# Mutating a minibinder against a Parvularcula VOC family protein

The target is a VOC family protein from Parvularcula.

Target sequence: MARIVGLGGVFYKADDPQGRKAWYEKHLGLHPGDGYAGVEMRWRRPDDPDHQEMSLVSFFDQDTTYLGDAGHPFMLNFVCEGIEGYREKLIADGIEVSDIVDEGYGKFAWFTDPGGVKIEIWEPAQAMPDLPAKG

Starting binder: MDFKNMTPEEIIAYAKENFEEAKKEFAEVKSMSKEDRKEARREVRRRLFGLKRLLEELKEEHPDSPTVKEIDELLREVNGLHFNLFQMHREQ

Computed backbone of the complex, before any changes:
Amino acid sequence: MARIVGLGGVFYKADDPQGRKAWYEKHLGLHPGDGYAGVEMRWRRPDDPDHQEMSLVSFFDQDTTYLGDAGHPFMLNFVCEGIEGYREKLIADGIEVSDIVDEGYGKFAWFTDPGGVKIEIWEPAQAMPDLPAKG
Amino acid sequence: MDFKNMTPEEIIAYAKENFEEAKKEFAEVKSMSKEDRKEARREVRRRLFGLKRLLEELKEEHPDSPTVKEIDELLREVNGLHFNLFQMHREQ
């Protein structure tokens, strides 16, 4: 069934993306992303507790164009199951949605909320690897 | 590499070694400047795509094998590294 599963991330513009990552890691204890400027949070679905899901807070250079044209300093990402069907549902609701892009590790589509905030939905090809237990 | 003469276990062992190489290459990419790492990142991406294809084909050919769980675990790790590599790219 096509659905939104949960928040996949919040992507921000930052003056110093690596420094901001370090601030979140230090003060909020969030797990640092490997090789990119972001921090990760893990959670489990109520109906699939055997796998970890992941949400990001990810930091982008001030001059990025990835966050859209409306001047918002952030965008949202939601994790989706059945992205093809969900895209069709959004279109039937009257929302203009991009074509689906398949990056191999996951599929993506984009649209804009009524306030101009860019929204990315994505469906991973595989569940993300679990973080080790903290002990 | 000619995989048709290899057992599923031999192919998995090859894939694991290849994935260890991908992790070493990713570590090298992380140490490069943004200007210098574009081609190295593409090489890692090609390796990961090849691994994914190899493992998926192996699972398709042996869907009832006890090795399917091991294949799935490795696929998750491959996709995780691919995800990290893509995050690095899109932050430009």
């Amino acid at each position: 069934m096509a659905r939104i599963v949960g928040l996949g991330g919040v992507f921000y513009k930052a003056d110093d993306p690596q420094g901001r990552k370090a601030w979140y890691e230090k003060h909020l204890g969030l797990h640092p992303g490997d090789g990119y400027a972001g921090v990760e949070m893990r959670w489990r679905r109520p109906d699939d507790p055997d796998h970890q899901e992941m949400s990001l807070v990810s930091f982008f250079d001030q001059d990025t164009t990835y966050l859209g044209d409306a001047g918002h300093p952030f965008m949202l990402n939601f994790v989706c199951e059945g992205i093809e069907g969900y895209r069709e549902k959004l279109i039937a609701d009257g929302i203009e949605v991009s074509d689906i892009v398949d990056e191999g590790y996951g599929k993506f589509a984009w649209f804009t909320d009524p306030g101009g905030v860019k929204i990315e939905i994505w469906e991973p090809a595989q569940a993300m690897p679990d973080l080790p237990a903290k002990g | 590499m000619d995989f048709k003469n290899m057992t599923p276990e031999e192919i998995i062992a090859y894939a694991k070694e290849n994935f260890e190489e991908a992790k070493k290459e990713f570590a090298e990419v992380k140490s490069m400047s943004k200007e210098d790492r574009k081609e190295a990142r593409r090489e890692v991406r090609r390796r990961l795509f090849g691994l994914k294809r190899l493992l998926e084909e192996l699972k398709e050919e042996h869907p009832d094998s006890p090795t399917v769980k091991e294949i799935d675990e490795l696929l998750r790790e491959v996709n995780g590294l691919h995800f990290n590599l893509f995050q690095m790219h899109r932050e430009q």

All structures and effects on binding here are computed predictions, not measurements.

## F to H at position 83, F to L at 86, R to L at 90

All these mutations fall on binder helix 3. F83 sits against target Y36, M54, L56, Y105, W122 and M128, and F86 against E103 and Y105. R90 touches target F11 and F60, hydrogen bonds to Y66 and forms a salt bridge with E120.

Predicted binding is greatly reduced, and the candidate has no reliable placement. Leucine cannot replace arginine's polar bonds, which is one plausible cost, but the mutations cannot be judged separately.

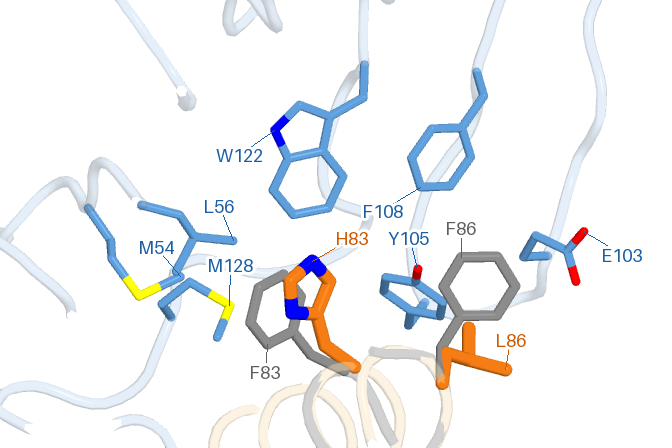
F to H at 83 and F to L at 86, laid onto the earlier pose near target M54, L56 and Y105, with old side chains gray, new ones orange and target residues blue. Only one of the repeated predictions is pictured each time, with dashes for its possible hydrogen bonds; some don't hold up in repeat predictions, and the text doesn't count them.

## K to L at position 34, R to F at 90

Binder K34, on helix 2, pairs with target D61, while R90 pairs with E120. Both become hydrophobic.

This candidate ranks far lower, with no trustworthy pose. A ring might suit the aromatic target residues around position 90, but neither new side chain offers a charge to its acidic neighbor.

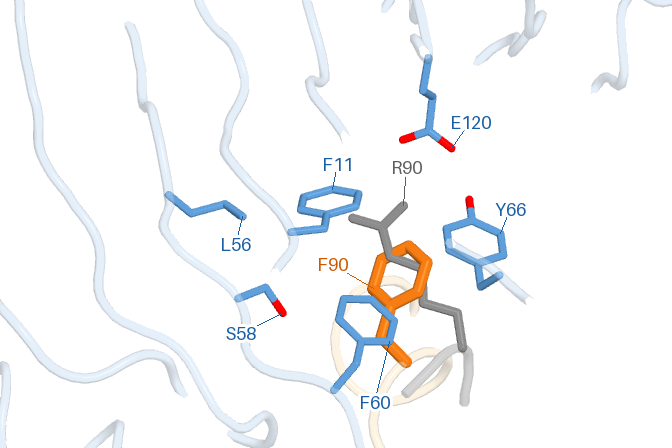
R to F at 90, with target F11, F60, Y66 and E120.

## N to F at position 79, F to H at 83

On helix 3, binder N79 touches target Y105 and Q126, and F83 occupies the largely hydrophobic patch around M54 and L56.

The pair is predicted to boost binding greatly and becomes the working design. F79 keeps asparagine's neighbors and adds target A125, while the smaller H83 retains M54, Y105 and M128. Binder F49 now meets target E103 and G104, and H82 hydrogen bonds to E103, although K52's bond to the G104 backbone and L75's packing on Q126 fade.

Shifting aromatic bulk along the helix may seat it better around target Y105. The gain belongs to the pair, but it shows that H83 alone need not explain the first candidate's result.

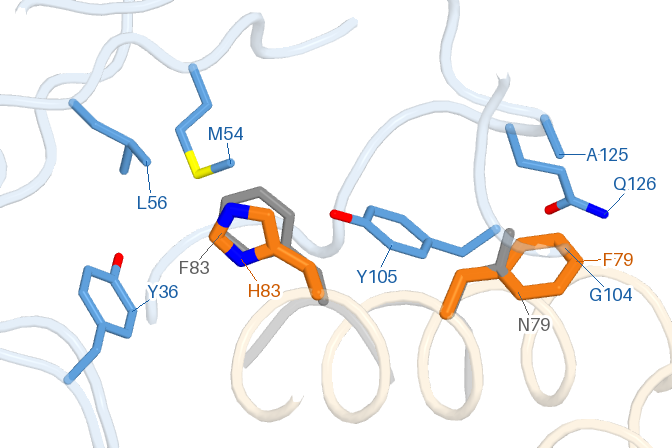
N to F at 79 and F to H at 83, with target M54, L56, Y105, A125 and Q126.

## K to E at position 30, Q to S at 87

Binder K30, on helix 1, forms a salt bridge with target D34 and touches G35. Q87, on helix 3, lies against target Y36 and L56 and hydrogen bonds to S58.

The mutations are predicted to be severely damaging, leaving the pose uncertain. Glutamate would likely repel D34, and serine may be too short to reach glutamine's partners.

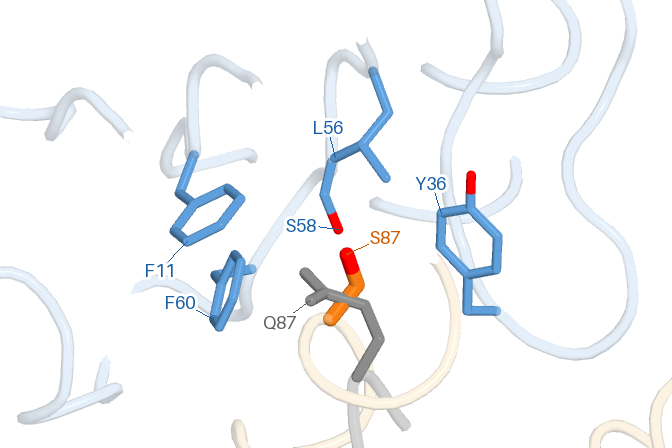
Q to S at 87, with target Y36, L56 and S58.

## K to S at position 30, N to Y at 84

Here binder K30, the partner of target D34, becomes small and neutral. N84, on helix 3 against target D34 and Y36, becomes bulky.

Predicted binding drops sharply, and no convincing complex emerges. Losing the lysine could matter even without charge reversal, though tyrosine might also crowd the target loop.

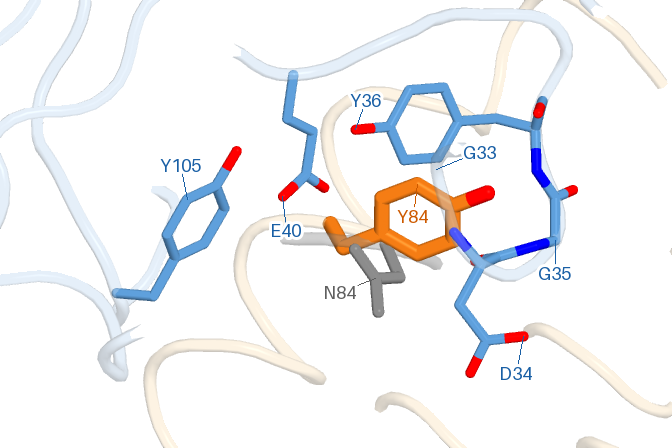
N to Y at 84, laid onto the earlier pose beside target D34, G35 and Y36.

## F to A at position 26, R to E at 45

Binder F26, on helix 1, covers target D34 and G35. R45, on helix 2, forms a salt bridge with target E103.

The candidate ranks far below the working design and cannot be placed reliably. Alanine gives up the ring's surface, and glutamate would bring like charges together, so either could be responsible.

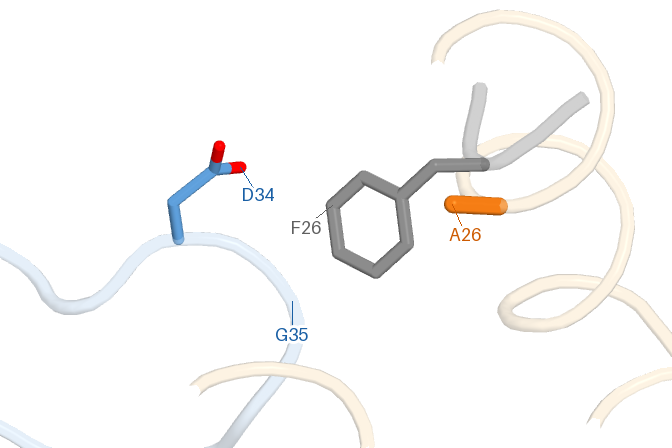
F to A at 26, with target D34 and G35.

## M to L at position 88, R to K at 90, E to Q at 91

Near the end of helix 3, binder M88 touches target G35. R90 contacts target F11 and bonds with Y66 and E120. E91 lies against Y36, A37 and F60, hydrogen bonding to S58 and the A37 backbone.

This set is predicted to be advantageous and is carried into the working design. L88 rests on target Y36, and K90 lies along F60 and Y66 while keeping the E120 salt bridge. Q91 hydrogen bonds to the backbones of A37 and F59. Binder N84 loses Y36, and Q87 loses its bond to S58.

Glutamine can donate hydrogen bonds, which a charged glutamate cannot, and it removes a negative charge facing an acidic target. That may help, but its share is not isolated.

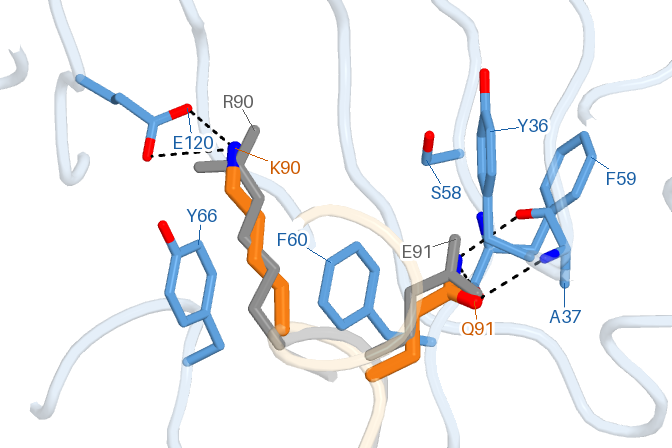
R to K at 90 and E to Q at 91, with target A37, F59, F60, Y66 and E120.

## F to K at position 49, L to I at 75, H to S at 82

Binder F49, on helix 2, rests on target E103 and G104. On helix 3, L75 only grazes target Q126, while H82 touches Y105 and hydrogen bonds to E103's side chain and backbone.

The combination is predicted to diminish binding greatly. I75 now meets Q126, but K49 hardly reaches E103, and S82 retains only Y105. Binder F79 shifts from target A125 toward P124, M128 and P129. The weakened hold on the E103 loop seems the likeliest cause.

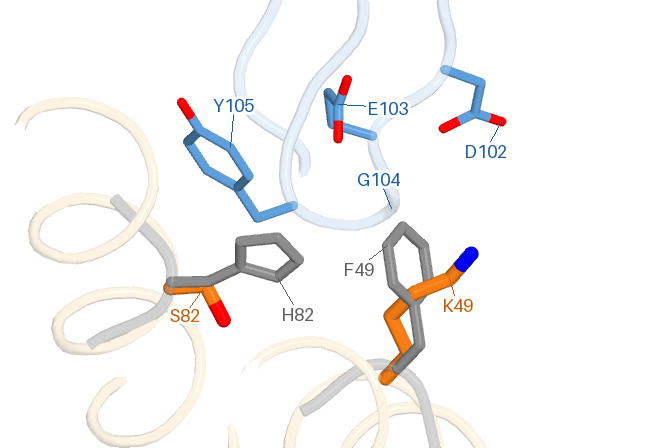
F to K at 49 and H to S at 82, with target E103, G104 and Y105.

## F to Y at position 26, A to R at 27, K to L at 52

Binder F26 touches target D34, its neighbor A27 has no stable target contact, and K52, on helix 2, touches target G104.

This candidate ranks lower. Y26 adds a hydrogen bond to the D34 backbone, R27 finds no partner, and L52 still meets G104. Binder H83 gains target Y36, but R76 loses P129, and H82 loses its packing and side-chain bond with E103. These indirect losses may outweigh the new bond.

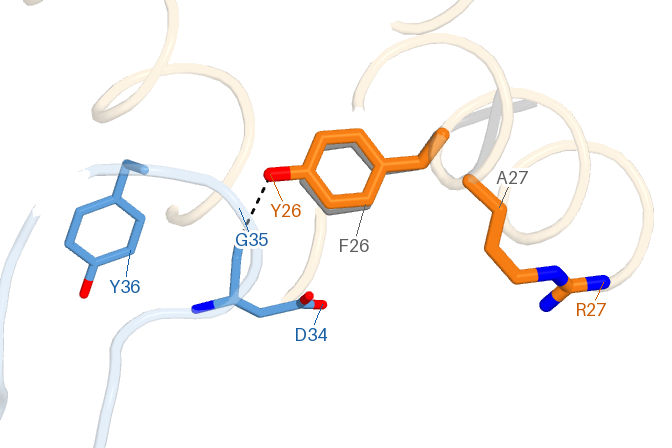
F to Y at 26 and A to R at 27, with target D34, G35 and Y36.

## H to F at position 82, F to Y at 86, Q to N at 91

Binder H82 bonds to target E103, F86 lies against E103, Y105 and F108, and Q91 bonds to the A37 and F59 backbones.

Predicted binding is much reduced. Y86 keeps the same neighbors, but F82 touches only Y105, and N91 loses the F59 bond. Phenylalanine lacks histidine's hydrogen-bonding nitrogens, and asparagine is probably too short to span both backbone sites.

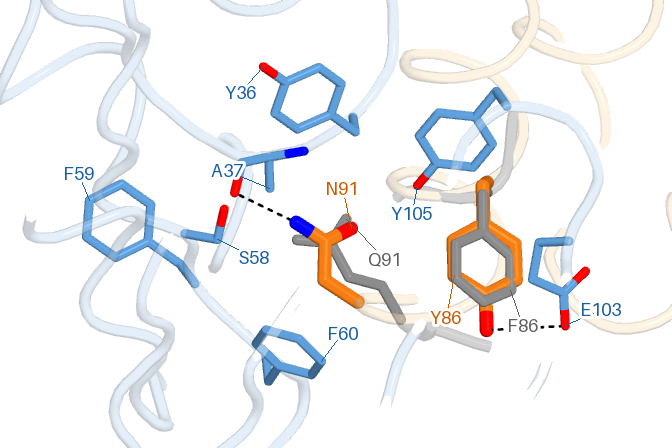
F to Y at 86 and Q to N at 91, with target A37, F59, F60, E103 and Y105.

## F to K at position 49, F to H at 86

Binder F49 covers target E103 and G104, and F86 sits against E103, Y105 and F108. Both give way to more polar residues.

The pair is predicted to diminish binding. H86 keeps its neighbors and adds a hydrogen bond to Y105, but K49 makes no lasting contact. Binder F79 rearranges, and R76 loses target M128 and P129. Lysine again forms no salt bridge with E103, suggesting that this spot suits a flat packing surface.

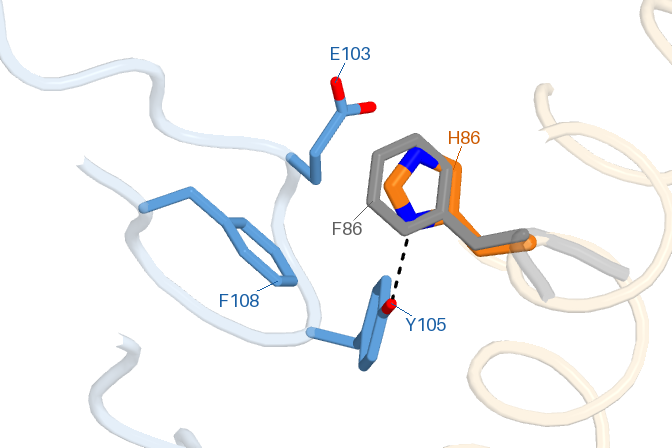
F to H at 86, with target E103, Y105 and F108.

## K to A at position 34, L to N at 75, K to V at 90

Binder K34 and K90 pair with target D61 and E120, respectively, while L75 brushes Q126.

The candidate ranks far lower. N75 gains a backbone hydrogen bond with Q126, and V90 still touches F60 and Y66, but both salt bridges disappear, as does binder H82's bond to the E103 side chain. Hydrophobic contact at 90 appears insufficient, although losing K34 clouds that inference.

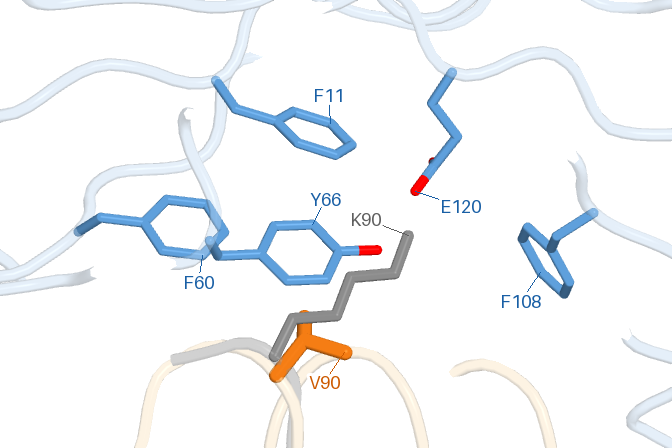
K to V at 90, with target F60, Y66 and E120.

## F to M at position 26, F to Y at 86, Q to E at 91

Binder F26 rests on target D34, F86 on E103, Y105 and F108, and Q91 bonds to the A37 and F59 backbones.

These mutations are predicted to be very damaging, with no dependable pose. Restoring glutamate removes a hydrogen-bond donor, but earlier designs bound in the model with E91, so the other mutations probably contribute.

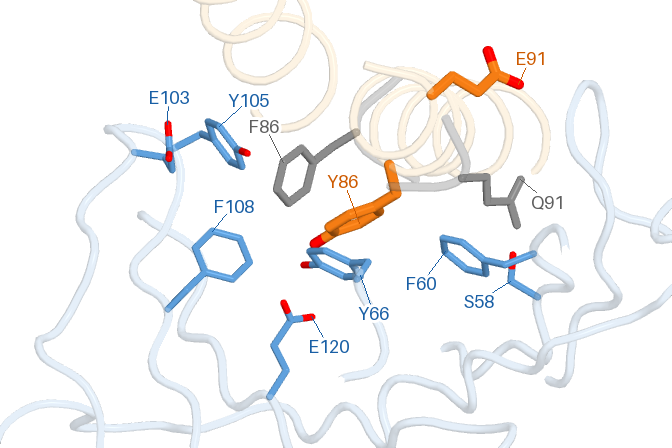
F to Y at 86 and Q to E at 91, with target F60, E103, Y105 and F108.

## F to L at position 26, K to V at 52, R to I at 76

Binder F26 touches target D34 and K52 touches G104. R76, on helix 3, stretches along target A127, M128 and P129.

Predicted binding falls steeply. V52 keeps G104, but L26 loses steady contact and I76 reaches only P129. Binder K30 and K34 also lose their salt bridges to target D34 and D61, suggesting that this whole edge of the interface loosens.

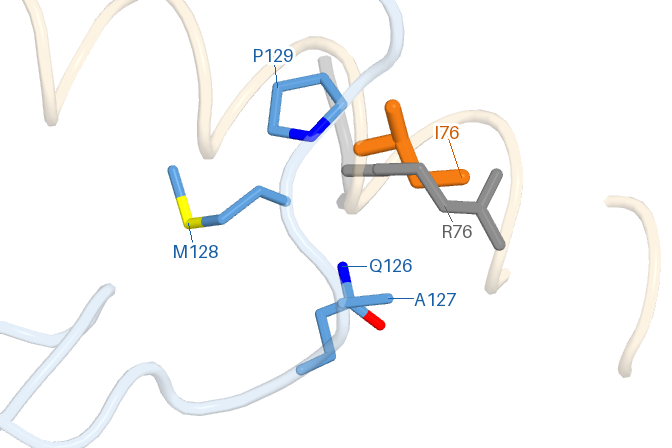
R to I at 76, with target A127, M128 and P129.

## H to W at position 82, Q to I at 91

Binder H82 hydrogen bonds to target E103, and Q91 to the A37 and F59 backbones. Both become more hydrophobic.

The candidate ranks much lower, and its placement is unresolved. Isoleucine's side chain cannot hydrogen bond, and tryptophan may be too large to reproduce histidine's geometry.

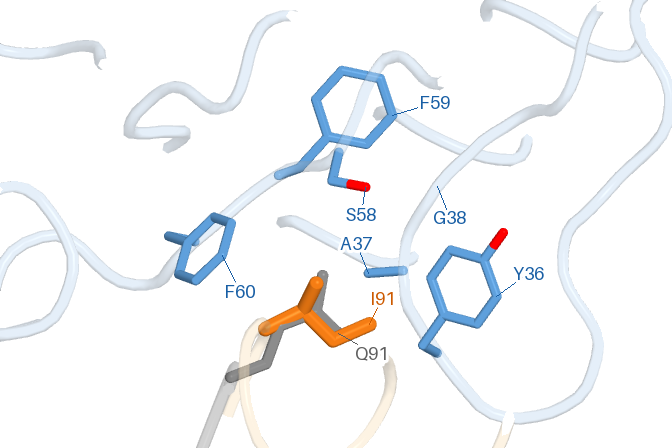
Q to I at 91, laid onto the earlier pose near target A37, F59 and F60.

## F to M at position 26, E to A at 77

Binder F26 sits on target D34, and E77, on helix 3, touches target P129.

Predicted binding is reduced. Neither replacement keeps a stable target contact. Like leucine, methionine seems a poor substitute for the ring at 26, though the lost P129 contact could also matter.

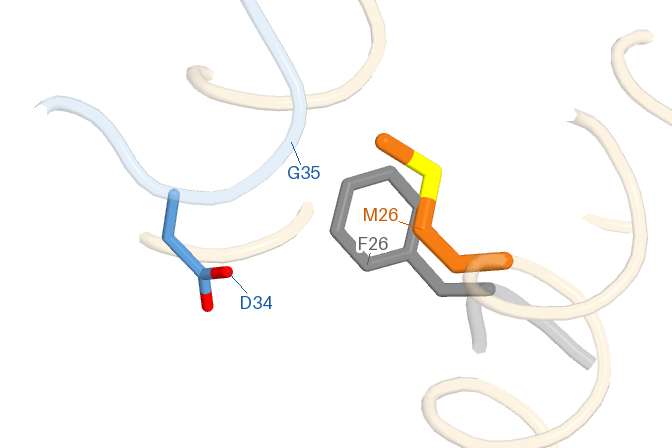
F to M at 26, with target D34 and G35.

## R to N at position 45, F to I at 79

Binder R45 pairs with target E103, and F79 lies against Y105, A125 and Q126.

The pair is predicted to diminish binding greatly. I79 keeps the same neighbors, but N45 loses the target, and binder H82 loses its packing and side-chain bond with E103. Arginine may help position E103 for histidine, although isoleucine could also alter how the helix sits.

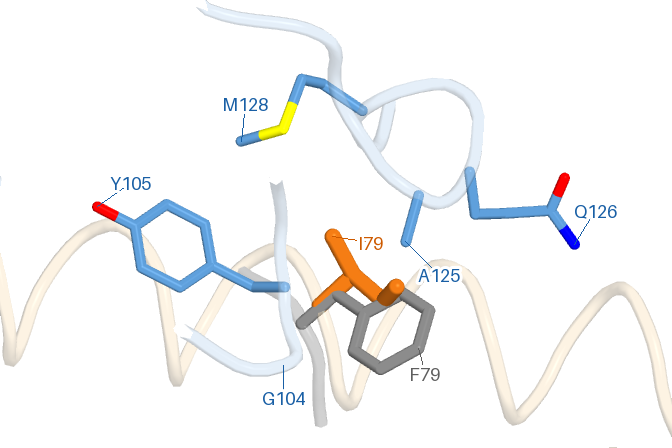
F to I at 79, with target Y105, A125 and Q126.

## The resulting design and what the predictions favor

The best design combines N to F at position 79, F to H at 83, M to L at 88, R to K at 90 and E to Q at 91. It ranks far higher than the start, with a confidently predicted interface.

Final binder: MDFKNMTPEEIIAYAKENFEEAKKEFAEVKSMSKEDRKEARREVRRRLFGLKRLLEELKEEHPDSPTVKEIDELLREVFGLHHNLFQLHKQQ

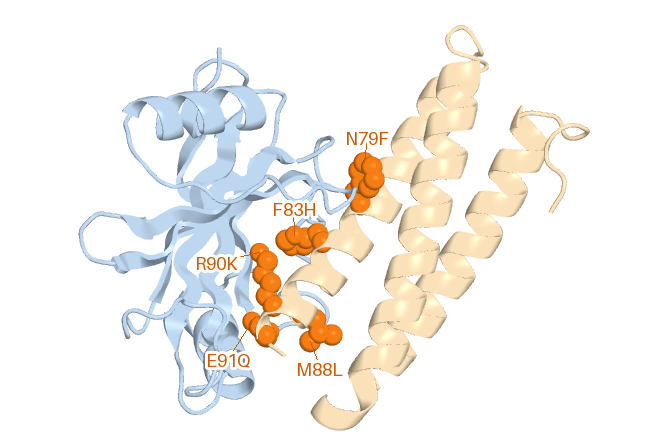
The final complex, with the target pale blue, the binder pale orange and the mutated side chains as orange spheres.

Every candidate carries several mutations, so preferences at single positions remain inferences. Binder helix 3 carries most of the interface. The predictions favor rings around target Y105: F79 paired with H83, F86, and H82, which also bonds to E103. Farther along, they favor Q87 and L88 against target Y36, a positive side chain at 90 for E120, and a glutamine at 91 that reaches the A37 and F59 backbones.

Around that helix, the predictions favor binder K30, K34 and R45 opposite target D34, D61 and E103. They also favor F26 and F49 lying on the target's loops, and a long R76 along A127 to P129. They disfavor removing or reversing those positive charges, replacing H82 or Q91 with hydrophobic residues, and giving up established packing for an extra hydrogen bond elsewhere.